# Mutations in a minibinder against an outer membrane β-barrel protein

The target is an outer membrane protein beta-barrel domain-containing protein from Pedobacter.

Target sequence: MKKNLLTVLLILLLGSATFAQMNGNYNYSIAVNGYSLMQMPKILNQKNAEKFSDFSFRGGMIKFNDNQISYRLGGSYLKNDVELVNNCVGCQEANGKMTDYAFKLGFEKNINFSRIQPYFGFDIGFRYNKFDGTLVSTNDAFDSRDVGSSTLGPNGVETSKTGFTAAPVIGIKINPVSMISLFAESNLEMFYSYERQEMVAADANNTRTLNKYNKTEWLLNPVTVGIQVHLGSIK

Starting binder sequence: QHHNKNKNEEKMKAAAKVFLKMIAVLIKLGVVNKALDDIDAAGHGHGHGHEHAYLEKRKEELMKLLEKYFEEYLKILASN

In silico complex, binder last:
């Protein structure tokens, strides 16, 4: 079966070379994210500055092309160890594992069908973010009102956020050949979520608390870079 | 010792401001590009040569401005 895939790719390459055209002349495109720098959702009600996290090979997108407009269908997944530290001397930290996945759909408008194509667009979607770990605190580094515990730690912490996203998108594509684009993309995401926070206190009874919230967060995802392959040549 | 994690918040705000400037430039580029496409669709050489040349110059100016903002954006993201 690998030979049939290679044969299809060779036929598509020969077709695109004949026209020497950009993604507006292909039915669809497949994009793979090579590197992403992203702002993660806050755990609990931390008051400190947001933290950027970098990731490799954490998603992709299918684009359905109609001239200069493309319709976007994408997704991402990550599961990483994280350390979250608030901004105070001697304050404590949350350590654990973060699971994040998202699905999105939207559009983009591509400008200048040359080798360089800036674009802008908009995505809506669904996002799930879970943190499972421990919290050690010497004071009110995390707002204790929200988690219901006064023990310094280590407390067990599990948070999950499920909700909807809306994000304006900007990007640029460089087209070394007609079938292939290298891209860099940014978005500013609004994440409206339902959040569950569960804490297991480090006390004699392992007291459990559960808090529920609705939250709105603005998350800058300042750069994602990757490769797009354009397929299904049209006239 | 100075581990001021509020630097990330300041960096994020500055980057978001430049992000919005880049969107504004991209919208302007879209308008100019549409105008050029309309002229090209109306036919080559029908007395629109001066307008076409003006719009091409403006397109190049907006592309340079976009490049400037993109460089500023990258500098902000790389800053300490």
């Amino acid at each position: 079966m690998k030979k049939n895939l290679l044969t299809v790719l060779l036929i598509l390459l020969l077709g695109s070379a004949t026209f020497a055209q950009m993604n507006g002349n292909y039915n669809y495109s497949i994009a793979v994210n090579g590197y992403s720098l992203m702002q993660m959702p806050k755990i609990l009600n931390q008051k400190n500055a947001e933290k950027f996290s970098d990731f490799s090979f954490r998603g992709g997108m299918i684009k359905f092309n109609d001239n200069q407009i493309s319709y976007r269908l994408g997704g991402s997944y990550l599961k990483n160890d994280v350390e979250l530290v608030n901004n105070c001397v001697g304050c404590q930290e949350a350590n654990g594992k973060m699971t994040d996945y998202a699905f999105k759909l939207g559009f983009e408008k591509n400008i200048n069908f040359s080798r360089i194509q800036p674009y802008f667009g908009f995505d809506i979607g669904f996002r799930y973010n879970k943190f499972d770990g421990t919290l050690v605190s010497t004071n009110d580094a995390f707002d204790s009102r929200d988690v219901g515990s006064s023990t310094l730690g280590p407390n067990g912490v599990e948070t999950s956020k499920t909700g909807f996203t809306a994000a304006p998108v900007i990007g640029i594509k460089i087209n070394p050949v007609s079938m292939i684009s290298l891209f860099a993309e940014s978005n500013l995401e609004m994440f409206y979520s339902y959040e569950r926070q569960e804490m297991v206190a480090a006390d004699a009874n392992n007291t459990r608390t559960l808090n529920k919230y609705n939250k709105t967060e603005w998350l800058l995802n300042p750069v994602t870079v990757g490769i797009q392959v354009h397929l299904g040549s049209i006239k | 010792q100075h581990h001021n994690k509020n630097k990330n918040e300041e960096k994020m705000k500055a980057a978001a401001k430049v992000f919005l400037k880049m969107i504004a430039v991209l919208i302007k580029l879209g308008v100019v590009n549409k105008a050029l496409d309309d002229i090209d669709a109306a036919g080559h050489g029908h007395g629109h040569g001066h307008e076409h040349a003006y719009l091409e110059k403006r397109k190049e100016e907006l592309m340079k401005l976009l490049e400037k903002y993109f460089e500023e954006y990258l500098k902000i993201l790389a800053s300490n």

All structures and outcomes below are computed predictions, and real binding may differ.

## H3R+E9K

The first candidate, H3R+E9K, leaves predicted affinity essentially unchanged, and the starting design remains the reference, the best design so far. Both mutations add positive charge near the beginning of binder helix 1. Neither sequence is placed reliably on the target, so there are no contacts to interpret.

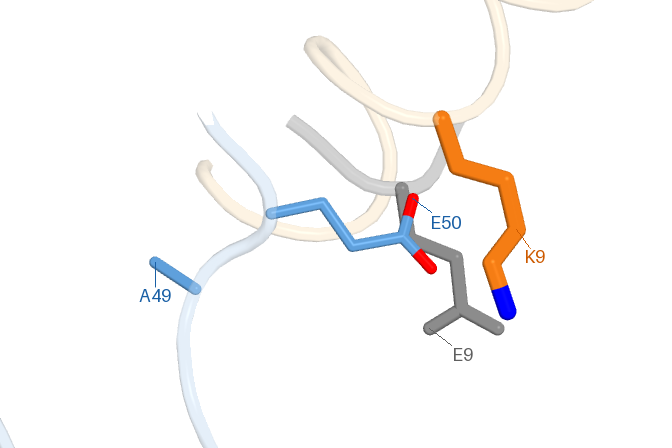
Binder mutation E9K and target A49 and E50, with the old side chain in gray, the new one in orange and target residues in blue. Only one of the repeated predictions is pictured each time, with dashes for its possible hydrogen bonds; the text follows the consensus of the predictions, so the two can differ.

## K5E+N33E

K5E+N33E gives a predicted gain and becomes the reference. The binder now adopts a defined pose, in which E33 of helix 1 rests against target I111 while E5 finds no lasting partner. This points toward position 33, although the shift to a more negative overall charge could also contribute.

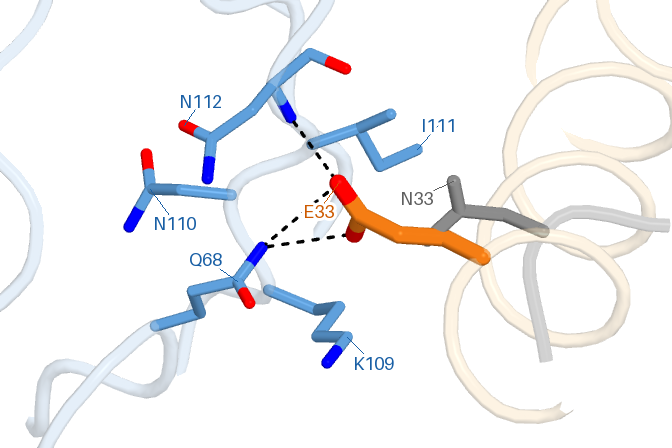
Binder mutation N33E with target Q68, K109, I111 and N112.

## L20F+I27M

With L20F+I27M, the modelled interaction is about as strong as before, and the reference is kept. In helix 1, position 20 lies against target L188 and position 27 against target F120, both before and after mutation. Binder M12 also reaches target Q39, and binder L77 target F52, without net benefit. Both mutated sites appear to tolerate an exchange of hydrophobic side chains.

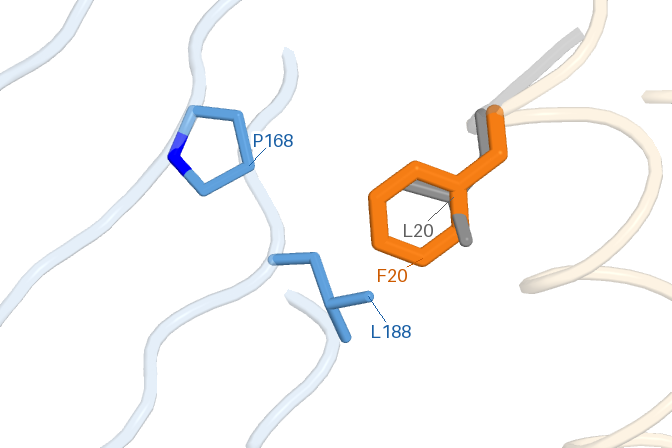
Binder mutation L20F with target P168 and L188.

## A16L+Y73R

A16L+Y73R causes a large predicted loss and is discarded. In the reference, binder A16 grazes target L188 and L220, and Y73 of helix 2 lightly touches target S186, L220 and P222. The candidate has no reliable pose. Leucine may crowd a site suited to alanine, or arginine may bring charge onto a mostly nonpolar patch.

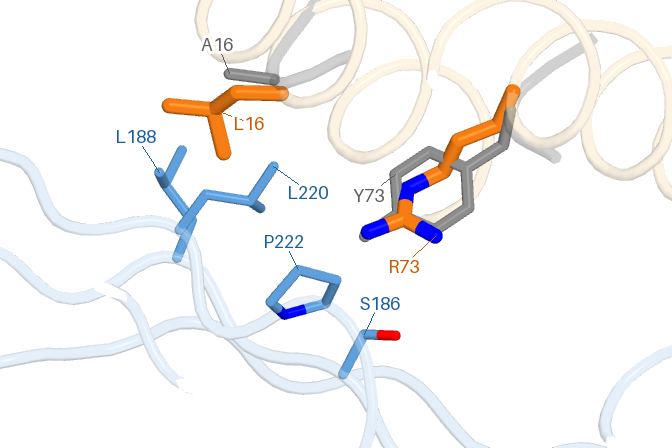
Binder mutations Y73R and A16L, overlaid on the reference pose, with target S186, L188, L220 and P222.

## E5R+E33N

The candidate E5R+E33N scores below the reference and is not retained. Binder R5 brushes target N48 and N87, where glutamate had no stable contact. The restored N33 still lies on target I111 and forms a hydrogen bond to target Q68, so a defined pose does not require E33. The loss may reflect the removal of negative charge at either position.

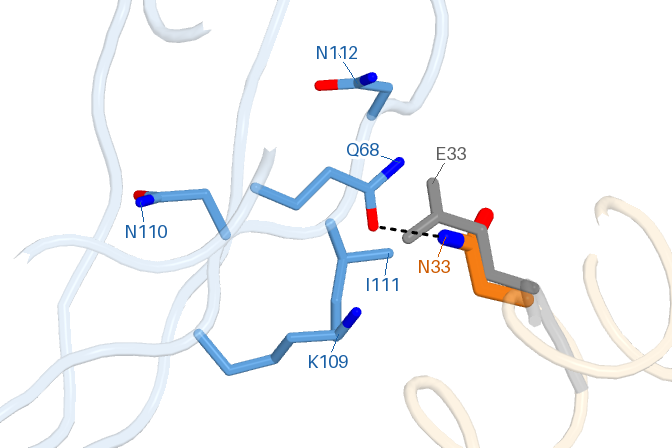
Binder mutation E33N with target Q68, K109, I111 and N112.

## K11A+L26A

Predicted affinity increases with K11A+L26A, and both mutations are carried forward. Binder position 11 has no persistent contact as lysine or alanine. Further along helix 1, L26 touched target F120 and I170, whereas A26 keeps only F120. Binder I23 gains target V169, L77 gains target F52, and M22 loses target I170. The helices may settle differently, or alanine at 11 may stabilize helix 1, but neither mutation is tested alone.

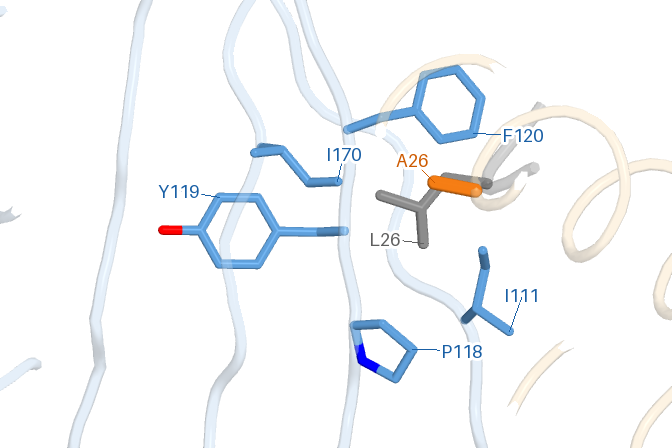
Binder mutation L26A with target P118, F120 and I170.

## F19M+M63L

F19M+M63L is strongly disfavored by the calculation, so the reference stands. Binder F19, in helix 1, spans the target strand segments P168–I170 and S186–L188; methionine there loses P168 and V169. In helix 2, M63 touches target F113 and P118, while leucine reaches only F113. Binder E60 and L77 also lose their contacts, although M22 regains target I170. The broad aromatic face at 19 and the longer reach at 63 may both matter.

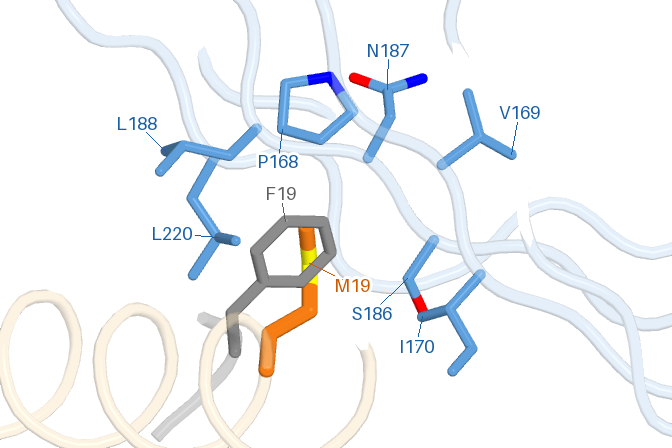
Binder mutation F19M with target P168–I170 and S186–L188.

## D37L+Y73Q

The modelled interaction gets much weaker with D37L+Y73Q, which is set aside. Binder D37 only skims target Q68 in the reference, whereas Y73 hydrogen-bonds to target S186 and packs against S186 and P222. The candidate cannot be placed with confidence. Since the pair containing Y73R fares similarly, loss of the tyrosine is the likelier cause: glutamine can form hydrogen bonds but has no ring to lay against proline.

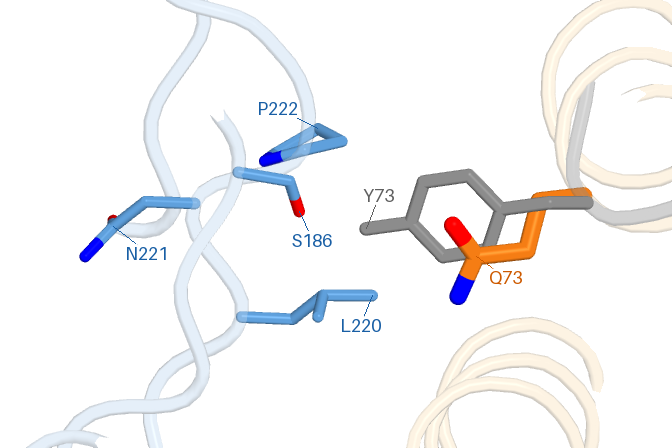
Binder mutation Y73Q, overlaid on the reference pose, with target S186, L220 and P222.

## A15M+I23F

A15M+I23F scores above the reference and replaces it. Binder A15 scarcely reached target L220, but methionine packs against both L220 and F52. At binder position 23, phenylalanine keeps target P168 and V169 and exchanges I170 for F120. Binder M12 loses its contact with target E50. Both larger side chains plausibly extend the nonpolar surface covered by helix 1, though their shares of the gain are unknown.

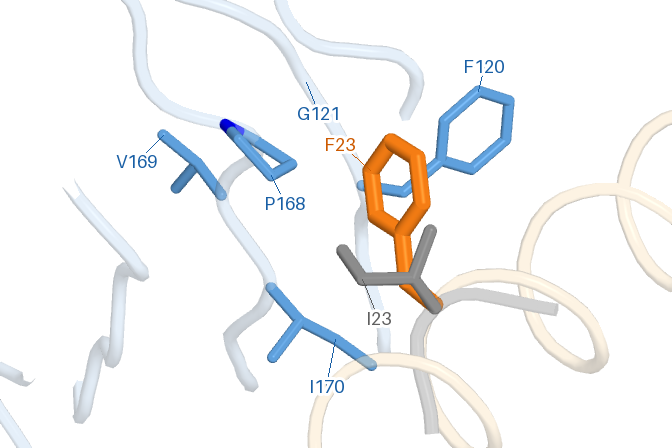
Binder mutation I23F with target F120, P168, V169 and I170.

## A26Y+E33Y

The calculation shows no clear preference for A26Y+E33Y, and the reference is unchanged. Binder Y26 extends beyond target F120 to I111, P118, Y119 and I170, and hydrogen-bonds to the G171 backbone. Binder Y33 rests on target I111 and N112 but gives up the glutamate's salt bridge to K109 and hydrogen bond to the N112 backbone. In helix 2, K59, E60 and M63 lose their hold on target N112 and F113. These gains and losses may cancel.

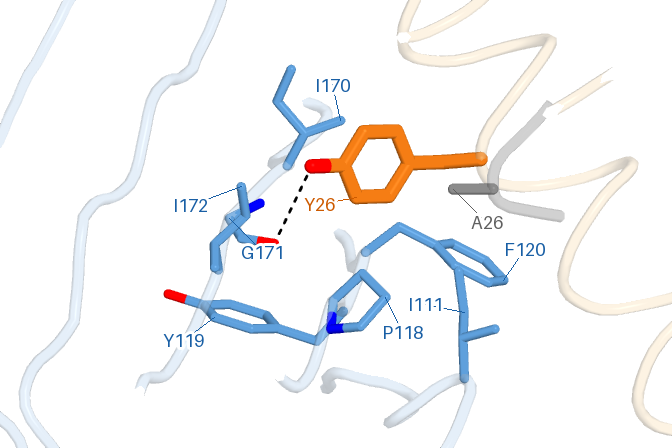
Binder mutation A26Y with target I111, P118–F120, I170 and G171.

## M22W+E60Q

Predicted affinity decreases with M22W+E60Q, and neither mutation is kept. Binder W22 touches target I170 as methionine did, so its bulk brings no new partner, while Q60 loses the contact E60 made with target F113. Helix 2 also loses the hydrogen bonds from K59 and Y73, and the packing of M63 on target P118. A loosening of this helix by either mutation could explain the result.

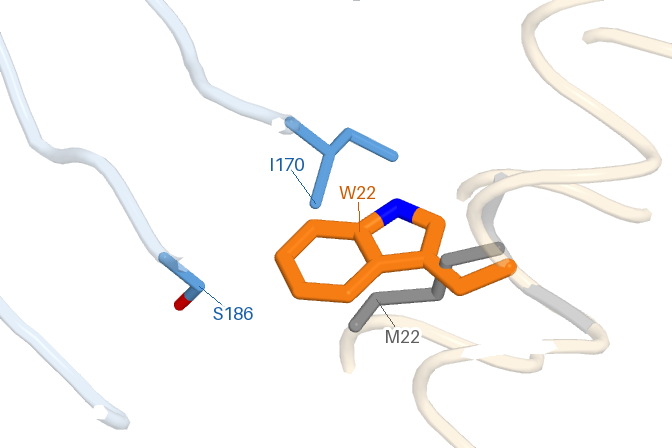
Binder mutation M22W with target I170 and S186.

## M12Q+G30M

M12Q+G30M scores far below the reference and is dropped. In helix 1 of the reference, M12 lies against target Q39, K51 and F52, and G30 just meets target I111 and F120. No dependable pose remains after mutation. Glutamine may be too polar to replace methionine against F52, or a long side chain at 30 may hold the helix off the target strands.

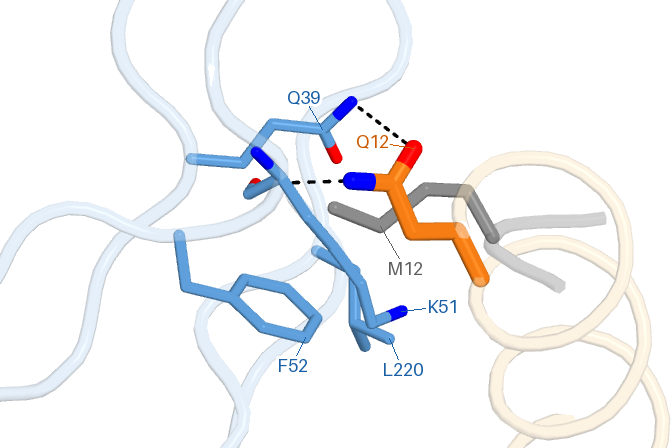
Binder mutation M12Q with target Q39, K51 and F52.

## F19S+K59Y

F19S+K59Y produces a large predicted loss, leaving the reference in place. The candidate has no well-defined position on the target. Serine removes the binder ring that bridged target P168–I170 and S186–L188, and tyrosine replaces a lysine that hydrogen-bonded to the target N112 backbone. Together with the F19M candidate, this suggests that F19 is an anchor, although each test includes a second mutation.

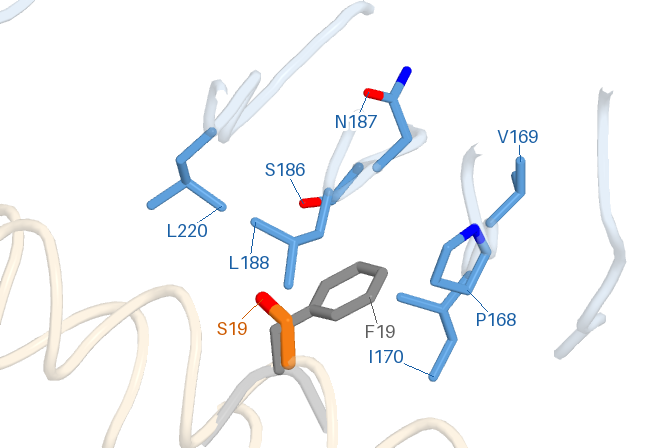
Binder mutation F19S, overlaid on the reference pose, with target P168–I170 and S186–L188.

## E5K+A26L

E5K+A26L, which restores two starting residues, scores about level with the reference and is not adopted. Binder E5 packed against target N48, whereas K5 only grazes K47. Binder L26 adds target P118, Y119 and I170 to its F120 contact. Meanwhile, binder F23 trades target V169 for I170, and Y73 stops packing against target S186. Unless the mutations offset each other, neither E5 nor A26 is essential in this background.

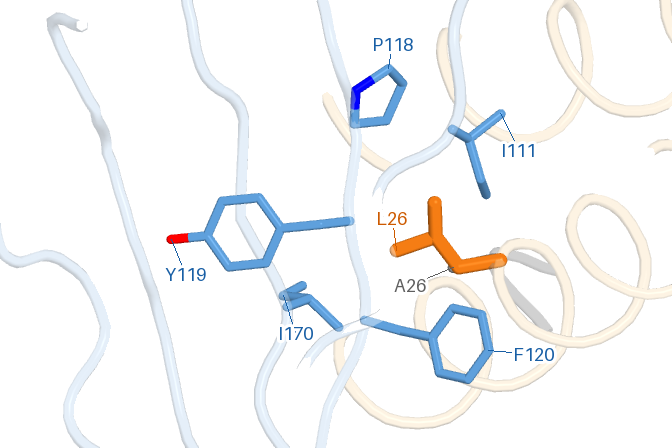
Binder mutation A26L with target P118, Y119, F120 and I170.

## A26V+E33H

With A26V+E33H the modelled interaction gets weaker, and the reference is retained. Binder V26 keeps target F120 and adds Y119. Binder H33 lies on target I111 and F113 but lacks the K109 salt bridge and the N112 backbone hydrogen bond. Binder K59 and E60 also disengage from the target loop, F19 loses target V169, and F23 gains target I170. Losing the glutamate may be a cost that valine at 26, unlike tyrosine, cannot offset.

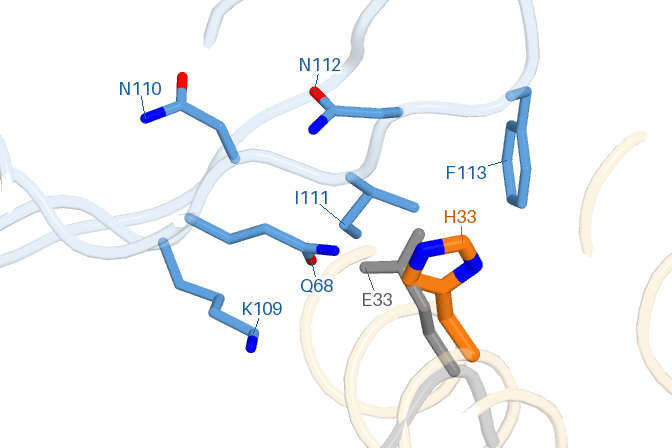
Binder mutation E33H with target K109, I111, N112 and F113.

## The resulting design

The best design combines K5E+N33E, K11A+L26A and A15M+I23F. Its predicted affinity is far above that of the start, and its interface is modelled with confidence.

Final binder sequence: QHHNENKNEEAMKAMAKVFLKMFAVAIKLGVVEKALDDIDAAGHGHGHGHEHAYLEKRKEELMKLLEKYFEEYLKILASN

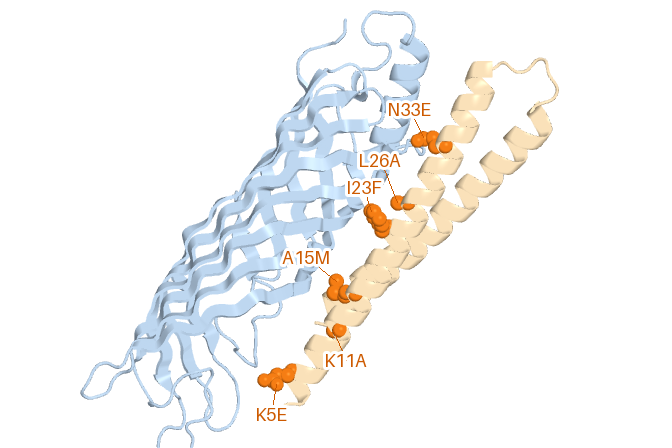
The final complex, with the target in pale blue, the binder in pale orange and side chains that differ from the start as orange spheres.

## What the predictions favor

The predictions favor a hydrophobic face on binder helix 1, laid across the target strands. At its center is phenylalanine at 19, covering target P168–I170 and S186–L188. Methionine at 15 and phenylalanine at 23, favored as a pair, extend this face to target F52, L220 and F120, and binder M12 continues it toward target Q39. Binder positions 20 and 27 accept the hydrophobic alternatives tried. Position 26 accommodates several sizes, but extra contacts there bring no net predicted gain in the pairs tested.

Around this core, the calculation appears to prefer glutamate at binder position 33, which can pair with target K109 and the N112 backbone. On helix 2, it favors keeping tyrosine at 73 against target S186 and P222, and K59, E60 and M63 against target N112, F113 and P118.

The changes to avoid are those accompanying the largest predicted losses: replacing binder F19 or Y73 with a nonaromatic residue and, less certainly, making position 12 polar or enlarging A16 or G30. Because all mutations come in pairs, these assignments to individual positions remain inferences.